The target is a metal-sensitive transcriptional repressor, or possibly one domain of it. The site is a largely helical surface where hydrophobic side chains lie among charged ones.

Target sequence: MKQCMNSENLHRRLKKIIGQVQAIDRMIDEDVPCEDVLAQLNAAKSALHKVGQVVLEGHISHCVRDGLEHGDPEETIARFTKAVERFANMI

The starting design is a 90-residue minibinder that meets this site mainly through its third and fourth helices: STKAEVERLLEEAKNTDDLEEIERIVDEISEAARRFVEENPPGEYIDFAKFILLNFVDILEKVKFDKKLLPKTIKPIKFLKRKINSLKNQ

Modelled complex:
């Protein structure tokens, strides 16, 4: 995965999401309306989906291209379709 | 030939920034992949899939992985992969 992704961008996005989840965890102990907790959960879910998109795009730009040019094209095509299926399974 | 048609379509897609036009072209390539299988021997399927996917990567990068285009580029690749795999099970 290291060569297939921009790890600096992904770490930055994940650090923000960790902060969002920690804030939601603190809201559970506060008298906060449930709809506000759900709004923050939805924001964190959307941010995780964006991380999944960034992972897939990096895979396509780097691992797929390298595999087609320098590796086994059948294996590369299989990995490409598998990655797409796993991303499609994210809600 | 169907391969020549796909080559022209890929070149057209690379030479435009109109996303709707690129989407139509990718749909046409998906339909052409079905004709390619009908017209060509199975030994050519993997090279054709490789050719299409390499060009699709270029197109996707150009349009910054447009969310409508990405699933459309996958269709002909999955079709060809299924045809390649069915040959291995014979």
């Amino acid at each position: 995965m290291k060569q297939c992704m921009n790890s600096e961008n992904l770490h930055r996005r994940l650090k923000k999401i960790i902060g969002q989840v920690q804030a939601i965890d603190r809201m559970i102990d506060e008298d906060v309306p449930c709809e506000d907790v759900l709004a923050q959960l939805n924001a964190a879910k959307s941010a995780l989906h964006k991380v999944g998109q960034v992972v897939l795009e990096g895979h396509i730009s780097h691992c797929v291209r390298d595999g087609l040019e320098h590796g086994d094209p059948e294996e590369t095509i299989a990995r490409f379709t598998k990655a797409v299926e796993r991303f499609a399974n994210m809600i | 030939s169907t391969k020549a048609e796909v080559e022209r379509l890929l070149e057209e897609a690379k030479n435009t920034d109109d996303l709707e036009e690129i989407e139509r072209i990718v749909d046409e390539i998906s339909e052409a992949a079905r004709r390619f299988v009908e017209e060509n021997p199975p030994g050519e399927y993997i090279d054709f899939a490789k050719f299409i996917l390499l060009n699709f990567v270029d197109i996707l990068e150009k349009v910054k992985f447009d969310k409508k285009l990405l699933p459309k580029t996958i269709k002909p690749i999955k079709f060809l992969k299924r045809k390649i795999n069915s040959l291995k099970n014979q």

All structures and changes in binding here are computed, not measured. Each variant edits the binder and is compared with the parent, the best design so far.

## Variant 1

The variant with V to M at position 57, I to L at 74 and K to R at 78 is predicted to associate far less readily than the parent. The original side chains pack against the target: V57 on I60 and R65, I74 on F80 and V84, and K78 on T81. The replacements are chemically similar, but no reliable complex emerges to explain the loss.

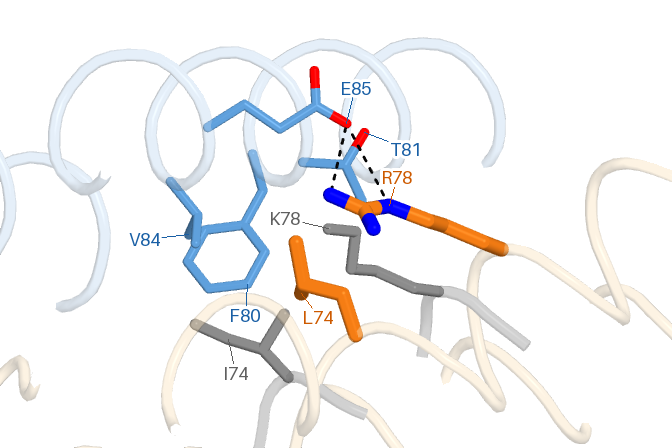
I to L at 74 and K to R at 78 near target F80, T81, V84 and E85, with old side chains gray, new ones orange and target residues blue. Here and below, any dashes link polar atoms that lie close in one sampled model; the text counts only contacts that most of the models share.

## Variant 2

Changing S to A at position 30, E to G at 61 and K to L at 78 produces looser predicted binding. The parent's E61 hydrogen-bonds to target S61 and forms a salt bridge with target R65. Glycine can do neither and tends to destabilize helices, a plausible cause, although the variant's placement is uncertain.

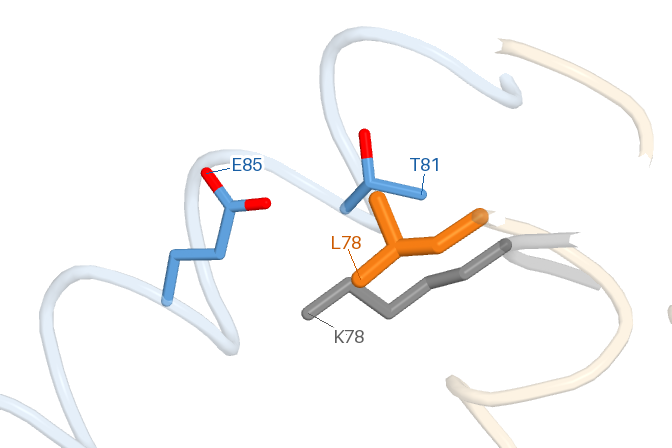
K to L at 78, beside target T81 and E85.

## Variant 3

With I to N at position 46, L to V at 53 and I to F at 74, the modelled hold on the target loosens greatly. In the parent, I46 rests on target P73 and E74, and L53 on target V64, L68 and F80. Polar asparagine and shorter valine may cover these surfaces poorly, but there is no dependable pose to check.

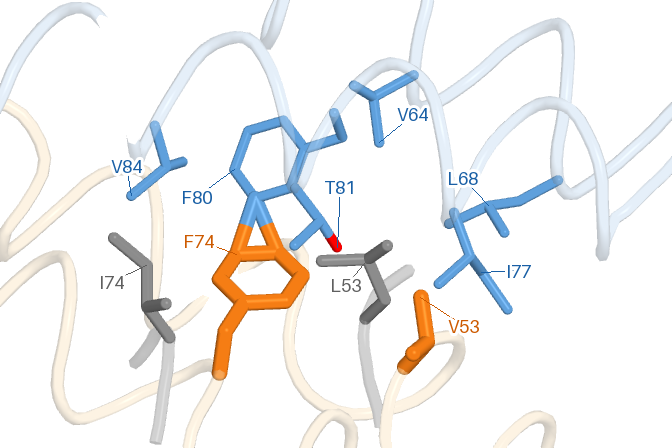
L to V at 53 and I to F at 74, among target V64, L68, F80 and V84.

## Variant 4

The variant with E to R at position 12 and V to I at 57 is predicted to perform better than the parent, and it becomes the new parent. Position 12, in the first helix, makes no lasting target contact before or after. I57, in the third, keeps valine's packing on target I60 and R65 and also reaches V64. Its extra carbon probably fills hydrophobic space, though the edits are not tested separately.

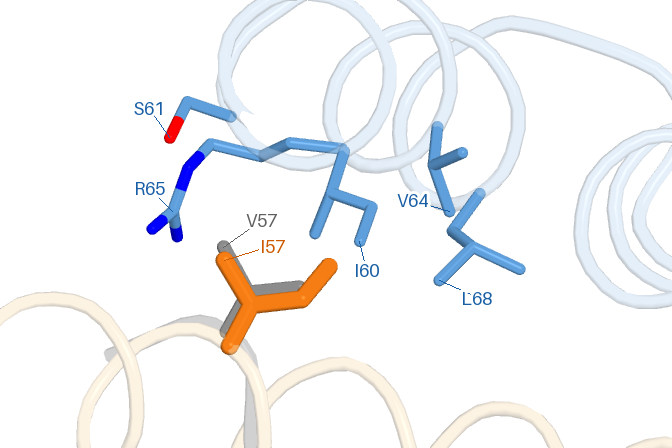
V to I at 57, beside target I60, V64 and R65.

## Variant 5

With L to K at position 53, I to F at 57 and L to Y at 70, the binder is expected to associate much less readily. No convincing pose results. Lysine puts a charge where L53 meets hydrophobic target V64, L68 and F80, and burying a charge is costly. The rings may also fit badly, although L70 only grazes target L56 and I60.

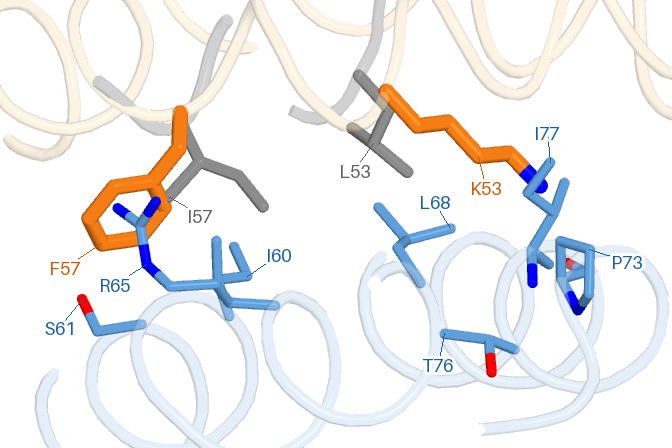
I to F at 57 and L to K at 53, laid onto the parent's pose near target I60, R65 and L68.

## Variant 6

Changing L to W at position 54, I to F at 57 and I to L at 77 produces far looser predicted binding. Yet packing spreads: W54 adds target R65 to L68 and E69, L77 adds target T81 to F80, and F57 keeps isoleucine's partners.

Meanwhile, binder K50 loses its hydrogen bond to the backbone of target L68, binder D58 its salt bridge to target R65, and binder E61 its hydrogen bond to target S61. The larger rings may disturb this polar network, so touching more of the target need not help.

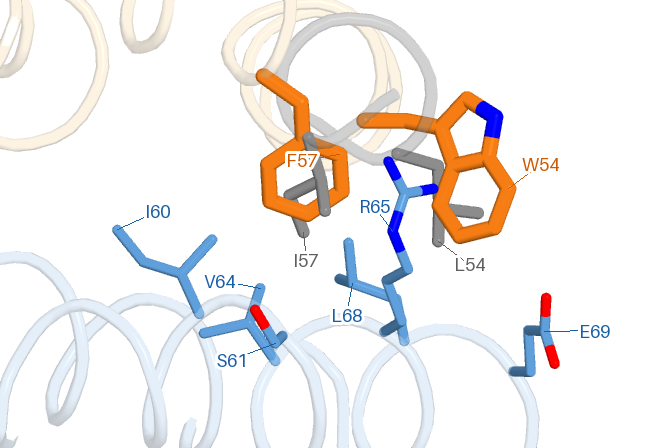
I to F at 57 and L to W at 54, near target I60, V64, R65, L68 and E69.

## Variant 7

With I to L at position 46 and I to K at 74, the computed hold loosens sharply, leaving no trustworthy pose. Leucine preserves the hydrophobic character facing target P73 and E74. Lysine is the likelier problem, bringing a charge to where I74 covers target F80 and V84.

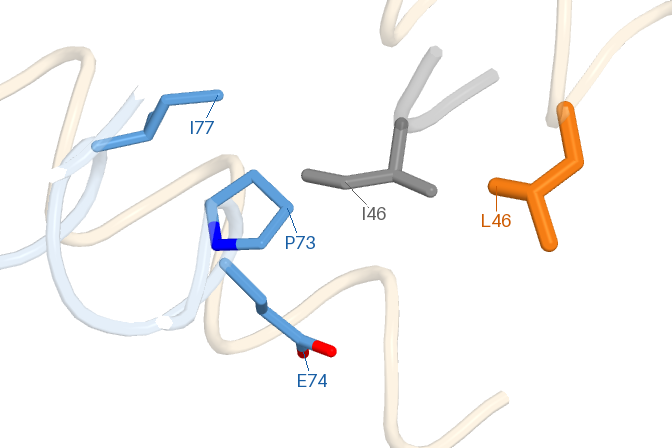
I to L at 46, laid onto the parent's pose beside target P73, E74 and I77.

## Variant 8

The variant with I to W at position 46, E to K at 61 and K to S at 81 performs far worse in prediction, and its placement is unresolved. K61 could repel target R65, which E61 attracts. Tryptophan also adds considerable bulk, while serine is probably too short to copy K81's packing on target I77 and A78.

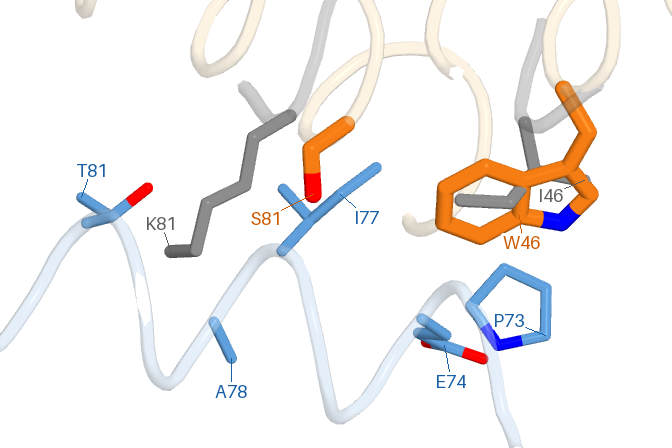
I to W at 46 and K to S at 81, near target P73, E74, I77 and A78.

## Variant 9

Given I to V at position 46, L to F at 53 and E to V at 61, the binder is predicted to associate far less readily. Valine cannot replace E61's polar bonds to target S61 and R65, and phenylalanine may crowd L53's space. Without a credible complex, these remain inferences.

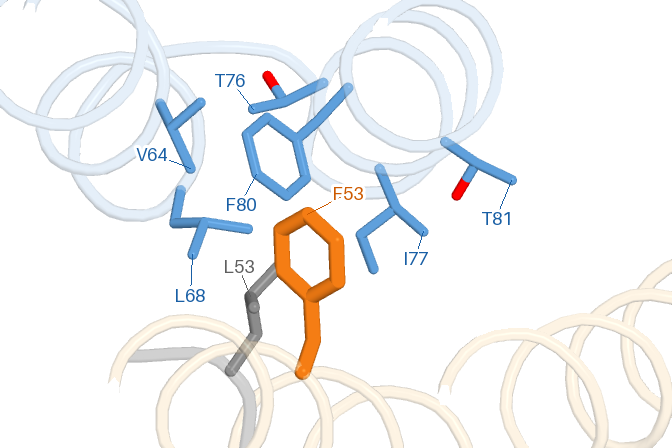
L to F at 53, among target V64, L68 and F80.

## Variant 10

Changing I to Q at position 46, K to L at 50 and I to Y at 57 produces much looser modelled binding, with no settled pose. Leucine's side chain cannot supply K50's hydrogen bond to the backbone of target L68. This is also another ring at 57, suggesting limited room between target I60, V64 and R65.

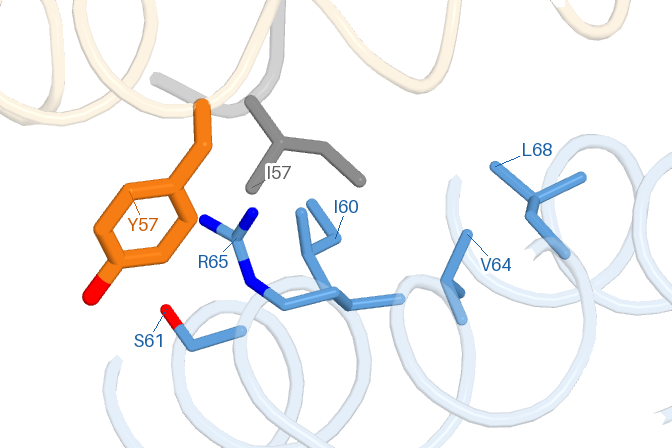
I to Y at 57, laid onto the parent's pose beside target I60, V64 and R65.

## Variant 11

With A to Q at position 49, F to Y at 65 and L to F at 70, the predicted hold weakens greatly. The parent's F65, in a loop, packs on target E57 and I60, while A49 merely brushes target I77. Every edit enlarges a side chain, so crowding is possible, but no reliable pose confirms it.

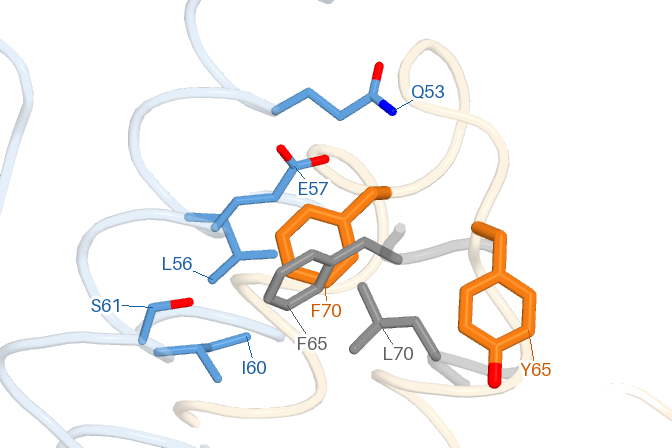
F to Y at 65 and L to F at 70, laid onto the parent's pose near target L56, E57 and I60.

## Variant 12

The variant with I to L at position 46, K to E at 67 and I to Y at 74 is predicted to outperform the parent, and all three edits carry forward. L46 keeps the packing on target P73 and E74, further implicating lysine in variant 7. E67 lightly touches target H49, where K67 had no steady contact.

Y74, in the fourth helix, leaves target F80, packs on target T81, V84 and E85, and hydrogen-bonds to E85, while binder K78 stops packing on T81. A ring with a polar tip plausibly suits this mixed surface, though its contribution is not isolated.

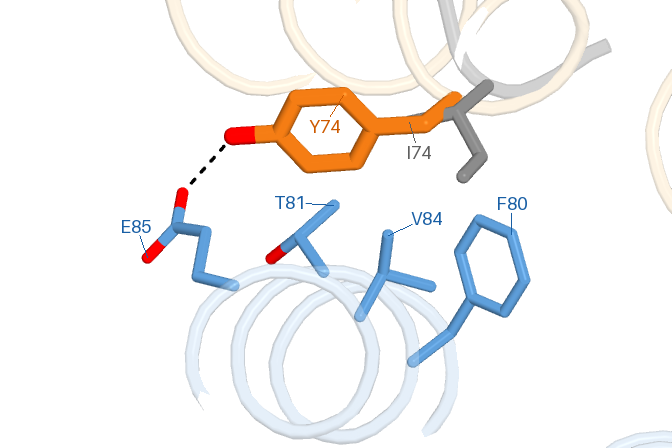
I to Y at 74, beside target F80, T81, V84 and E85.

## Variant 13

With L to Y at position 54, F to R at 65 and I to M at 77, the binder is expected to associate much less readily and finds no clear pose. Tyrosine enlarges the side chain lying on target L68 and E69, arginine replaces the ring against target I60, and flexible methionine alters the fit to target F80. Any of these could be responsible.

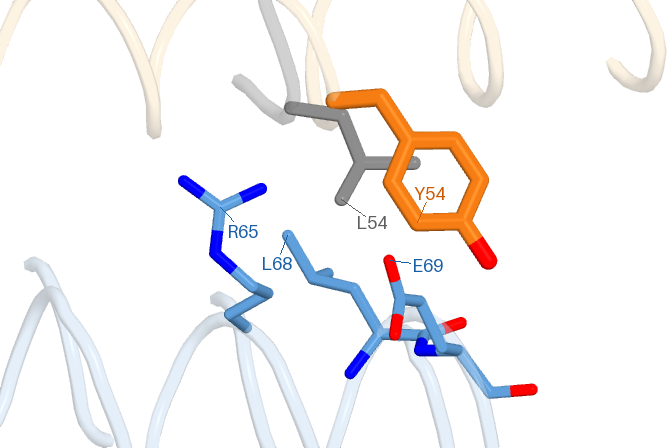
L to Y at 54, laid onto the parent's pose near target R65, L68 and E69.

## Variant 14

Changing E to A at position 31, P to F at 71 and K to Y at 78 produces tighter predicted binding, making this the parent. P71 has no steady target contact, whereas F71 packs on target V84, F87, A88 and I91. Binder E67 and L70 now also meet target F87.

Position 31 stays off the interface, and Y78 trades the salt bridge that the parent's K78 makes with target E85 for glancing contact with T81 and E85. Covering the hydrophobic patch therefore seems the likeliest source of the gain.

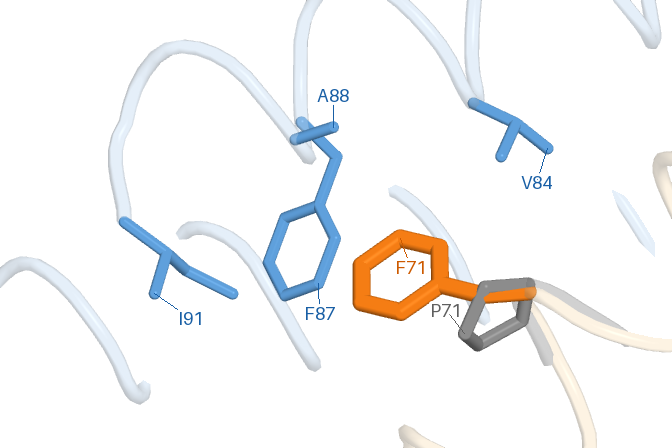
P to F at 71, against target V84, F87, A88 and I91.

## Variant 15

With T to V at position 73 and N to Q at 85, the modelled hold is essentially unchanged, so the parent stays. T73 only skims target F80, and N85 target E74. Neither replacement keeps a steady contact, suggesting that these peripheral touches matter little.

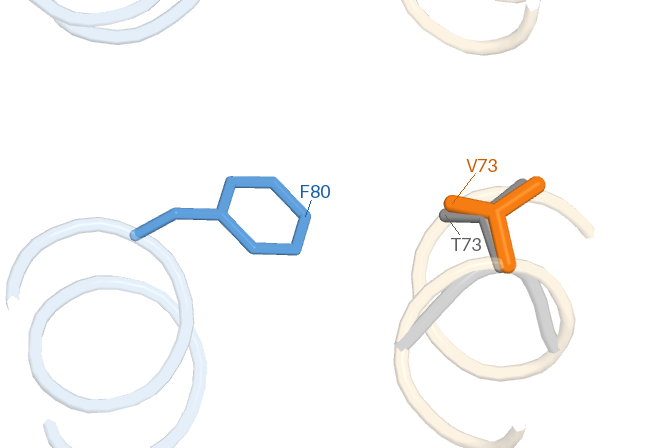
T to V at 73, near target F80.

## Variant 16

The variant with E to D at position 61, K to V at 64 and L to G at 70 fares far worse in prediction, with no dependable pose. Aspartate keeps the charge but may fall short of target S61 and R65. Glycine removes the side chain packing on target F87 and may weaken the fourth helix. The parent's K64 hardly meets target E57.

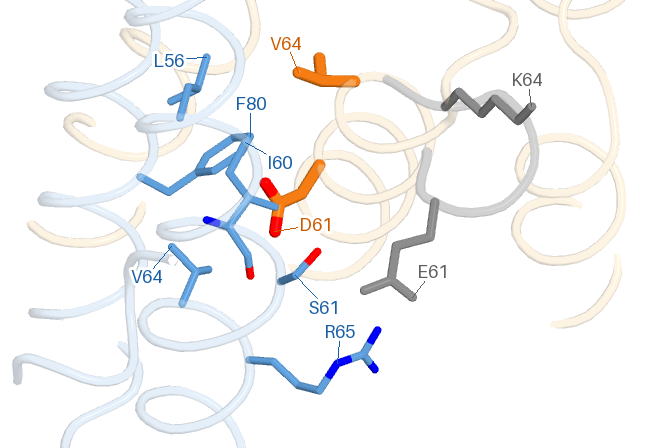
E to D at 61 and K to V at 64, laid onto the parent's pose near target I60, S61 and R65.

## What the target wants

The best design is variant 14, which incorporates variants 4 and 12 and is predicted to bind far better than the start, with a confidently modelled interface.

Final sequence: STKAEVERLLERAKNTDDLEEIERIVDEISAAARRFVEENPPGEYLDFAKFILLNFIDILEKVKFDEKLLFKTYKPIYFLKRKINSLKNQ

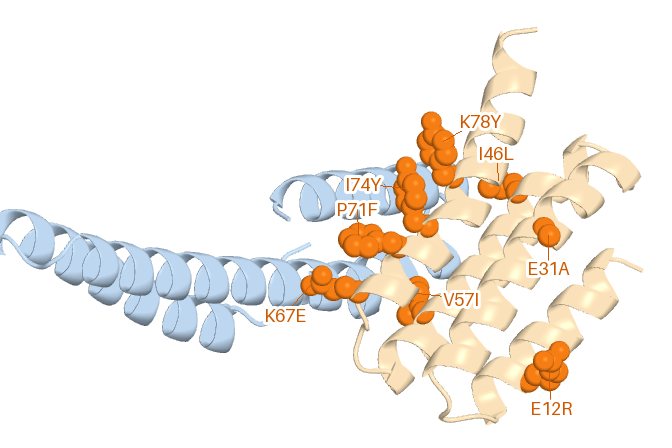
The final complex, with the target pale blue, the binder pale orange and side chains that differ from the start as orange spheres.

On the binder's third helix, the predictions favor medium-sized aliphatic side chains at 46, 53, 54 and 57, covering target I60, V64, L68 and P73. They also favor keeping the accompanying polar bonds: binder K50 to the backbone of target L68, binder D58 and E61 to target R65, and E61 to target S61.

On the fourth helix, they favor phenylalanine at 71 for the hydrophobic patch around target F87, and tyrosine at 74 to pack and hydrogen-bond at target E85. In support, binder E67 hydrogen-bonds to target H49 and Q53, binder F65, L70 and I77 pack on target I60, F87 and F80 respectively, and binder K88 pairs with target E74.

The predictions disfavor rings at 53, 54 and 57, lysine at 53 or 74, and replacing E61. Because these edits always come in combination, the warnings are inferences rather than proven rules for each position.